Q: The target is a nucleotidyltransferase substrate binding protein from Aquificota, and the binder is a 90-residue minibinder.

Target sequence: MAYRERFLKKLDQTKRAFEKLKEIENLKDELDEEILYEVAAKRFEYTFETLWKTLKLYLQKQGIECNSPLRCFKEFYKIAKLNPKYEEHVPKIIRLRNEVVHIYDFQTAKFIYDNLEKVVIPVFQEILNKLRQEDLP

Starting design: GKRRKAFRKLRSLISEALRYEFDDEIEETPEEIKQELYDAFDEYADAVEEETGKDLGELRRKARKYVDEAMEDVSGFVEALKVLQAMKRV

Backbone model:
Amino acid sequence: MAYRERFLKKLDQTKRAFEKLKEIENLKDELDEEILYEVAAKRFEYTFETLWKTLKLYLQKQGIECNSPLRCFKEFYKIAKLNPKYEEHVPKIIRLRNEVVHIYDFQTAKFIYDNLEKVVIPVFQEILNKLRQEDLP
Amino acid sequence: GKRRKAFRKLRSLISEALRYEFDDEIEETPEEIKQELYDAFDEYADAVEEETGKDLGELRRKARKYVDEAMEDVSGFVEALKVLQAMKRV
């Protein structure tokens, strides 16, 4: 019971954050670049953090311990049999997260924004689609 | 300068407030977050008025309105960002 509540709470937080991350494209014509990229970077950072912690909970139930984002993503891709093409993006996503944590500047935020549609969103969407289907007992 | 520093502070505070959309463990109350944002908007508006001589009274009122609305409606923070953007263009 406690595990299922924690997992479902984290999954819901991740889903809500991911929906807001996808909405960044809708803000493109409403916000100046400096503001748009910062919002994108913040939403990416939060979605990334909640997602990998959701994966950690899921994998713990499967008997797999992971204590880093890279390990959690790689273990999940292995057991969920997800598309290896998207798995190739995981190292880049990890680098994006590490950059935003250490350096908040316009170029870092722009780099994250430029990689949302092609790199970040496809990976996060595939993982969330799979987690939704797994519905942990 | 003073205007640029106040702009960056306000933008950062609004961007941090976006976590309120998702994070149930934020220590600050909604009222505390609103007060930080009111103060930062006023500081930025003060700097713009000092530099330009233009009265930002209408934009200050809009900022407070959208900050008030933001805690329960995610679109409220985006609207506050648009007010910040309008002040920047003055």
């Amino acid at each position: 019971m406690a595990y299922r509540e924690r997992f479902l709470k984290k999954l819901d937080q991740t889903k809500r954050a991911f929906e807001k991350l996808k909405e960044i494209e809708n803000l493109k014509d409403e916000l100046d670049e400096e503001i748009l990229y910062e919002v994108a970077a913040k939403r990416f950072e939060y979605t990334f953090e909640t997602l990998w912690k959701t994966l950690k909970l899921y994998l713990q139930k499967q008997g797999i311990e992971c204590n880093s984002p890279l390990r959690c993503f790689k273990e999940f891709y292995k057991i969920a049999k997800l598309n290896p093409k998207y798995e190739e993006h995981v190292p880049k996503i990890i680098r994006l997260r590490n950059e935003v944590v250490h350096i908040y500047d316009f170029q870092t935020a722009k780099f994250i924004y430029d990689n949302l549609e092609k790199v970040v969103i496809p990976v996060f969407q595939e993982i969330l689609n799979k987690l939704r289907q797994e519905d942990l007992p | 300068g003073k205007r640029r520093k106040a702009f960056r502070k306000l933008r950062s505070l609004i961007s941090e407030a976006l976590r309120y959309e998702f994070d149930d463990e934020i220590e600050e109350t909604p009222e505390e977050i609103k007060q930080e944002l009111y103060d930062a908007f006023d500081e930025y508006a003060d700097a713009v008025e000092e530099e330009t001589g233009k009265d930002l009274g209408e934009l200050r009122r809009k900022a407070r309105k959208y900050v008030d609305e933001a805690m329960e409606d995610v679109s409220g923070f985006v609207e506050a960002l648009k007010v910040l953007q309008a002040m920047k263009r003055v």

How does this design sit on the target?

A: Mainly through helices 1 and 4. Along helix 1, binder F7 and R11 meet an acidic patch at target E34 and E38, binder E16 and E21 pair with target K42 and R43, and binder F22 rests among target R16, A17, K20 and Y46. Helix 4 covers target L27, E30, L31, D32 and I35. All structures and outcomes here are inferred from computer predictions, not measured.

Q: With that design as the current lead, what does the binder edit D23V do to the interaction?

A: It is predicted to loosen it. Binder D23 lies in the loop after helix 1, against target Y46. With valine there is no reliable placement of the binder, so contacts cannot explain the loss.

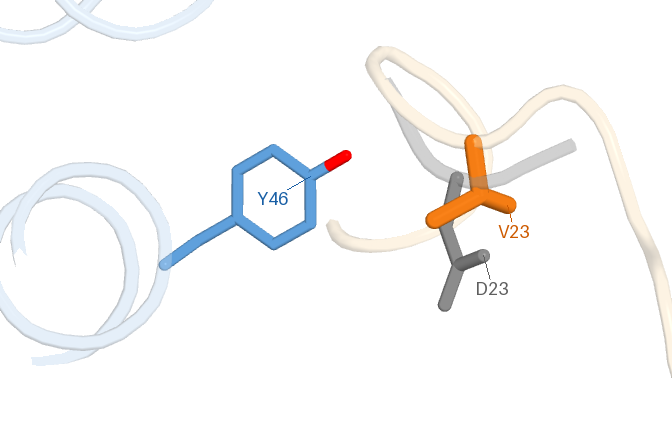
D23V beside target Y46, with the old side chain gray, the new one orange and target residues blue. In every panel, a dashed line is a polar contact in that particular model; the text goes by what most predictions agree on, which may be fewer bonds.

Q: Does D23F compromise binding relative to the current lead?

A: Yes, predicted binding suffers. An aromatic ring might seem a natural partner for target Y46, but the binder's position is again uncertain. Both hydrophobic replacements lose, suggesting that this loop prefers aspartate's polarity or shape. D23 stays.

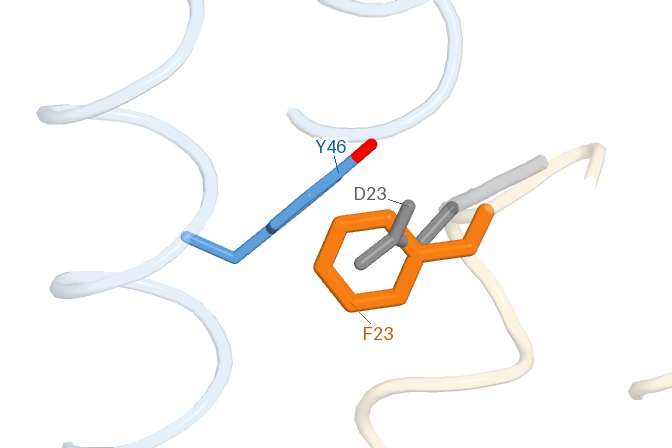
D23F beside target Y46.

Q: Assume S15A is introduced. Is binding predicted to drop?

A: No, it's predicted to rise, and this candidate becomes the current lead. On helix 1, serine touches target E38 and K42; alanine keeps both and adds target V39. Binder F7 and R11 now reach target I35, and binder R4 pairs with target E34, although binder L18 leaves target V39 and binder E21 loses its salt bridge to target R43. Alanine may help by favoring the helix and sparing the cost of burying a hydroxyl.

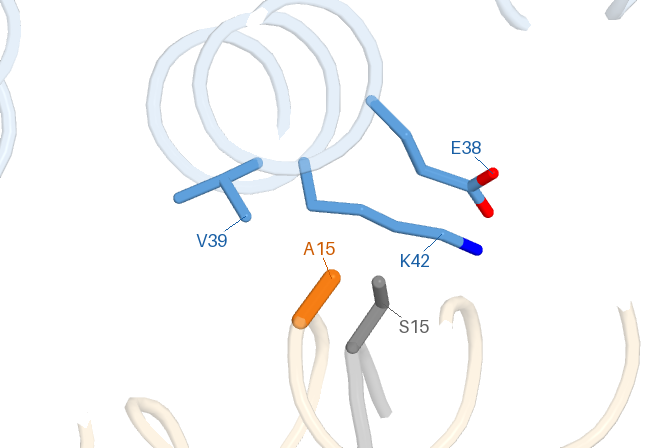
S15A with target E38, V39 and K42.

Q: Does the E16Y candidate still hold onto the target as well?

A: No, it is expected to hold on less well. Binder E16, on helix 1, lies against target K42 and forms a salt bridge with it, whereas tyrosine only grazes target Y46. Binder L18 also loses target R43, and binder E21 loses target R16. Giving up the charge pairing probably matters, and E16 stays.

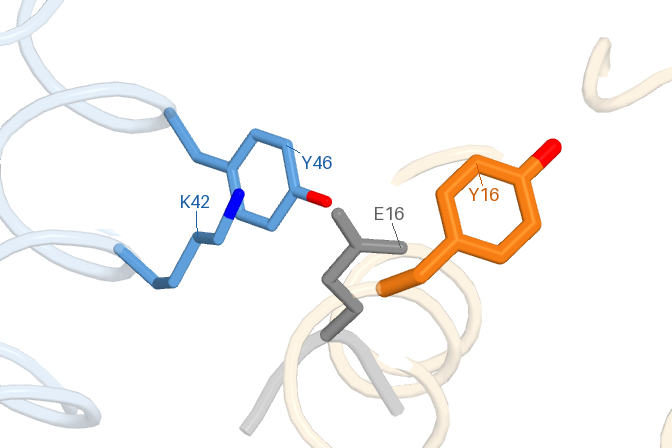
E16Y with target K42 and Y46.

Q: In what direction, if any, would F22P move binding?

A: Sharply downward, by prediction. At the end of helix 1, binder F22 nestles against target R16, A17 and Y46 and makes a backbone hydrogen bond with target Q13. The proline candidate has no dependable bound arrangement. Proline removes both the aromatic ring and the backbone amide hydrogen, so packing and helix shape may both suffer.

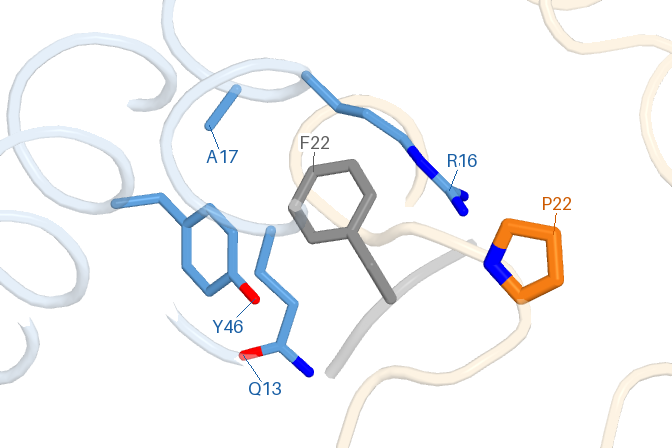
F22P laid onto the earlier design's pose, with target Q13, R16, A17 and Y46.

Q: Say what A15W does to the interaction.

A: Nothing notable; the modelled interaction holds, and A15 stays. Tryptophan keeps alanine's contacts with target V39 and K42, drops target E38 and adds a backbone hydrogen bond with target Y46. Binder R4 and F7 lose contacts while binder R11 and K88 gain others, perhaps evening things out. Small size alone therefore seems unlikely to explain alanine's advantage over serine.

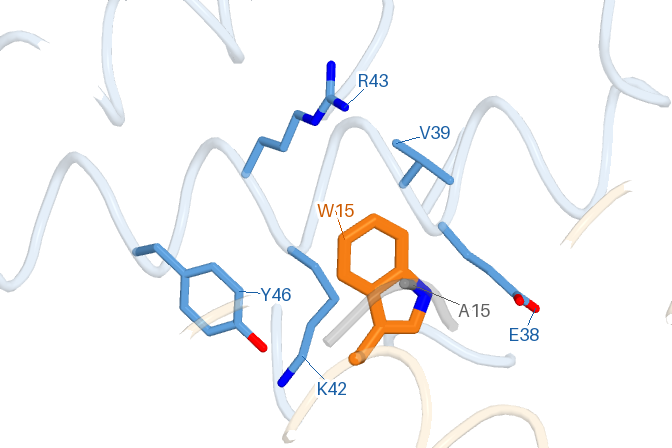
A15W with target E38, V39, K42, R43 and Y46.

Q: Does L81Y compromise binding relative to the current lead?

A: Yes, it is predicted to. Binder L81, on helix 4, meets the hydrophobic target residues L31 and V39. Tyrosine touches these and target I35 too, but binder R4 and F7 lose target E34, and binder E16 loses its packing against target K42. The bulkier ring may nudge helix 1 out of place.

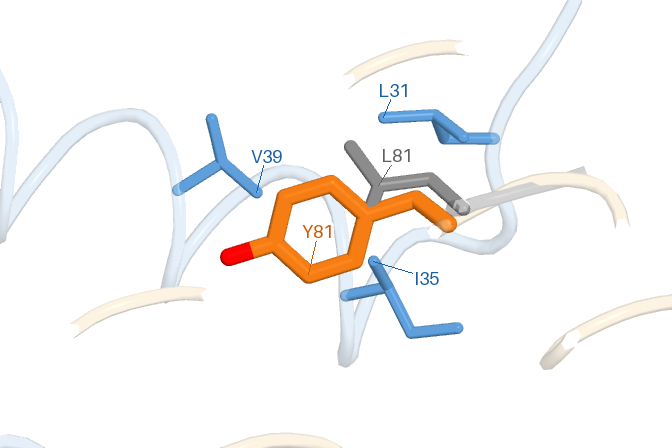
L81Y with target L31, I35 and V39.

Q: Suppose L84W is introduced. Is binding predicted to drop?

A: Yes, and steeply. Binder L84, also on helix 4, leans on target I35. With tryptophan the complex cannot be placed with confidence. The large ring may simply not fit where leucine does, and both helix 4 leucines are kept.

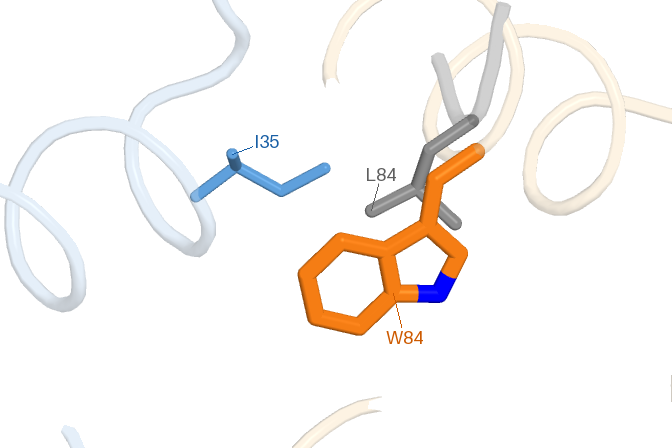
L84W beside target I35.

Q: Does the L18M candidate hold on as well as the current lead?

A: Yes, about as well in the prediction, so the lead is unchanged. On helix 1, leucine touches target K20 and R43, while methionine touches target V39 and R43, and binder E21 loses its salt bridge to target R16. Exchanging one uncharged, greasy side chain for another appears to matter little here.

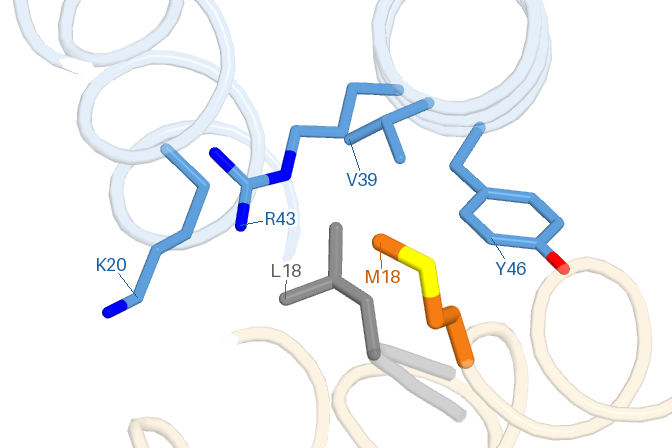
L18M with target K20, V39, R43 and Y46.

Q: Which way, if any, would R11Y move binding?

A: Far downward, as computed. Binder R11, on helix 1, lies across target E34, I35 and E38, forming salt bridges with the glutamates. Tyrosine leaves the binding arrangement unresolved. It cannot make those bridges, and its rigid, polar-tipped ring may fit too poorly to compensate.

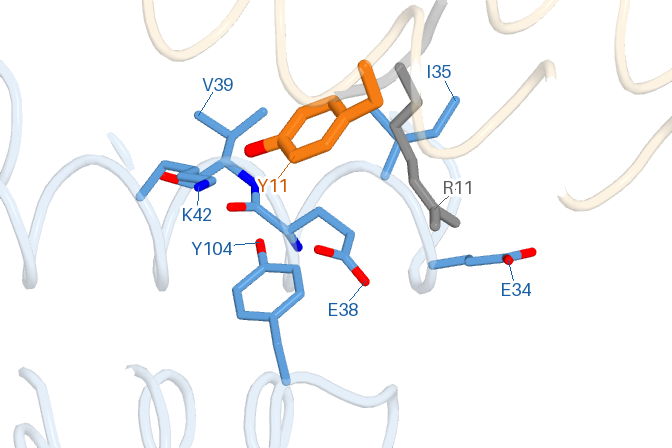
R11Y with target E34, I35, E38, V39, K42 and Y104.

Q: What does R89K do to the interaction?

A: It loosens the predicted interaction. Near the end of helix 4, binder R89 forms a salt bridge with target D32, but lysine finds no lasting partner. New bridges, from binder E25 to target K10 and binder K88 to target E34, come with lost contacts at binder E16 and F22. The charge is unchanged, so arginine's reach and broad, forked tip probably count.

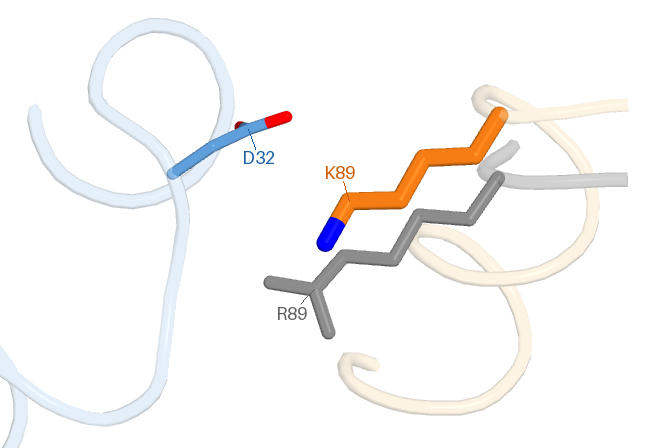
R89K beside target D32.

Q: Does F22M compromise binding?

A: Yes, modelled binding weakens. Methionine still touches target R16, A17 and Y46, adds target K20, and shifts the backbone hydrogen bond from target Q13 to R16. However, binder L18 loses target R43 and binder E21 loses target R16. Together with the proline result, this suggests that the flat ring seats this end of the helix better. F22 stays.

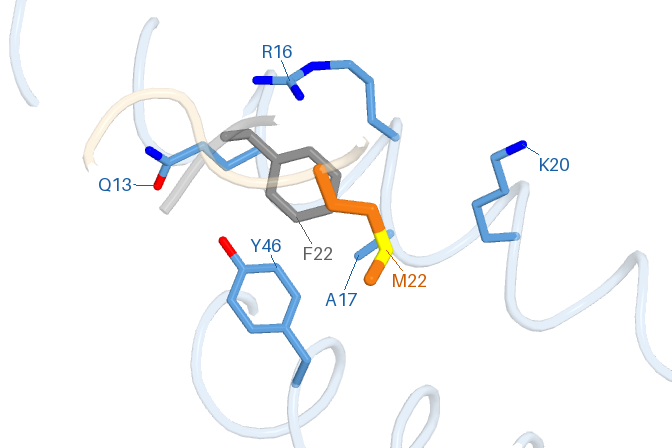
F22M with target Q13, R16, A17, K20 and Y46.

Q: Assume F7N is introduced. Is binding predicted to drop?

A: Yes, by a large margin. Binder F7, early in helix 1, covers target E34 and I35, and no trustworthy pose emerges with asparagine. A short polar side chain is probably a poor cover for isoleucine, and asparagine is also less comfortable in a helix.

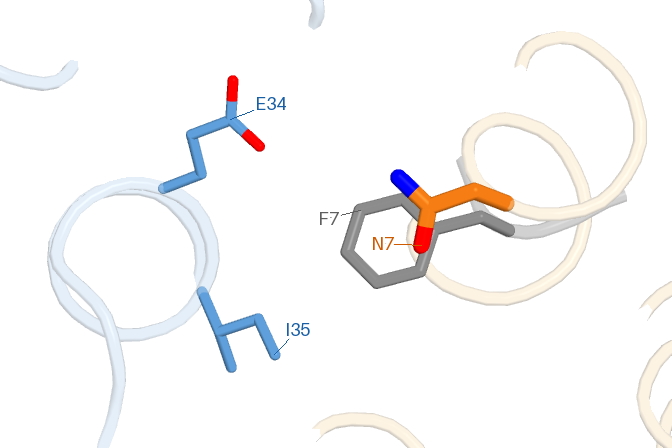
F7N with target E34 and I35.

Q: Does the R11L candidate still hold onto the target as well?

A: Yes, and it is predicted to hold far better. It becomes the current lead, carrying S15A along. Leucine gives up arginine's salt bridges but stays against target I35 and E38, while binder R8 takes over the pairing with target E34 and E38. The likely benefit is a division of labor: leucine supplies hydrophobic packing, and an arginine one turn away supplies the charge.

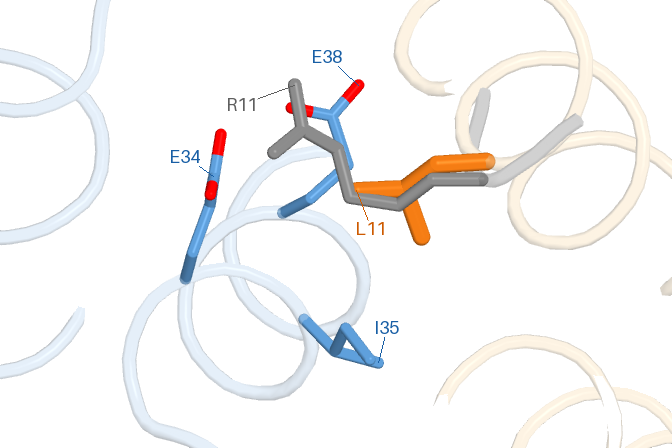
R11L with target E34, I35 and E38.

Q: In what direction, if any, would L18E move binding?

A: Upward, by prediction, so the edit joins the current lead. Leucine here only touches target R43. Glutamate forms salt bridges with target K20 and R43, and binder E21 also pairs with target K20. This basic patch seems to reward a negative charge, which neither leucine nor methionine offers.

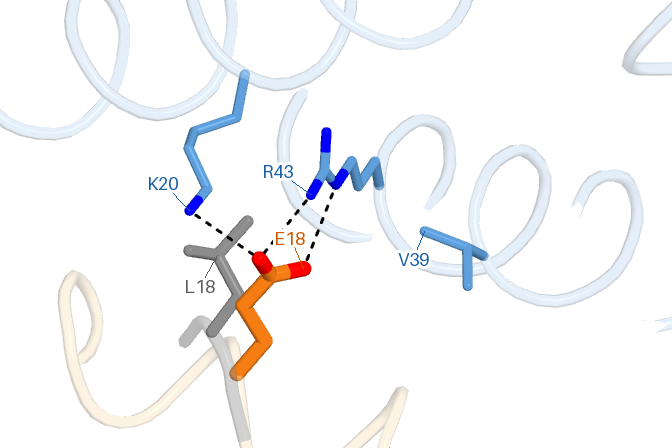
L18E with target K20, V39 and R43.

Q: Say what L11F does to the interaction.

A: It is expected to loosen it, so L11 stays. Phenylalanine keeps target E38 but trades target I35 for V39 and K42. Binder R4, F7 and R8 all lose target E34, although binder K88 gains it. As with tyrosine, an aromatic ring appears to suit this spot less well than leucine.

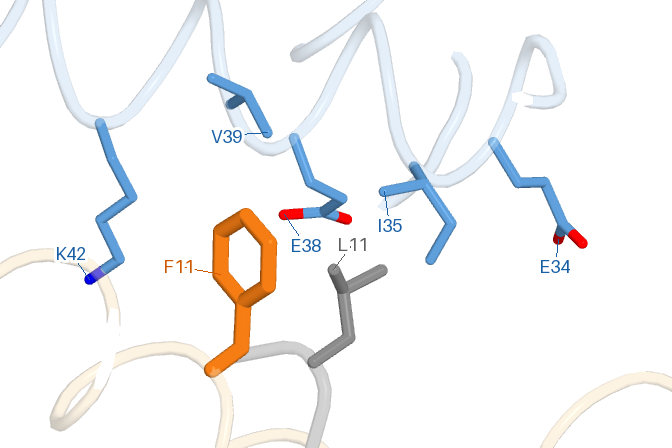
L11F with target E34, I35, E38, V39 and K42.

Q: Which design ranks best overall?

A: The one carrying R11L/S15A/L18E. Its predicted binding is far better than the starting design's, and its interface is modelled with confidence.

Final design: GKRRKAFRKLLSLIAEAERYEFDDEIEETPEEIKQELYDAFDEYADAVEEETGKDLGELRRKARKYVDEAMEDVSGFVEALKVLQAMKRV

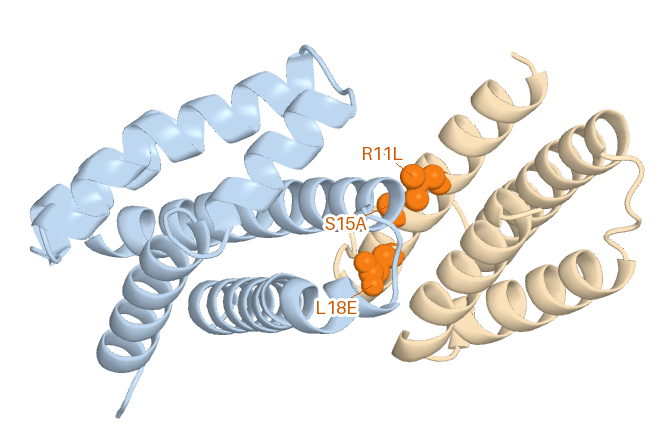
The whole final complex, with the target pale blue, the binder pale orange and the side chains changed by R11L/S15A/L18E as orange spheres.

Q: What does this target want from a binder?

A: The predictions favor a hydrophobic center flanked by matching charges. In the center, binder F7, L11, L81 and L84 suit the surface around target L31, I35 and V39. Binder position 15 prefers alanine to serine, with tryptophan doing about as well as alanine.

On the acidic side, they favor arginines: binder R4 and R8 at the patch formed by target E34 and E38, and binder R89 at target D32. Nearby, binder K82 pairs with target E30 and binder Q85 hydrogen-bonds to the target backbone, though no edit tests either. On the basic side, they favor glutamates: binder E16 for target K42, and binder E18 for target K20 and R43. Beside target Y46, they favor the ring of binder F22 and the aspartate at binder 23.

In the binder, the predictions argue against aromatic replacements at 11, 16, 81 and 84, asparagine at 7, proline or methionine at 22, hydrophobic residues at 23, and lysine at 89. They also suggest judging an edit across the whole interface, since a side chain can gain contacts while its neighbors lose theirs, or give up a salt bridge that a neighbor then supplies.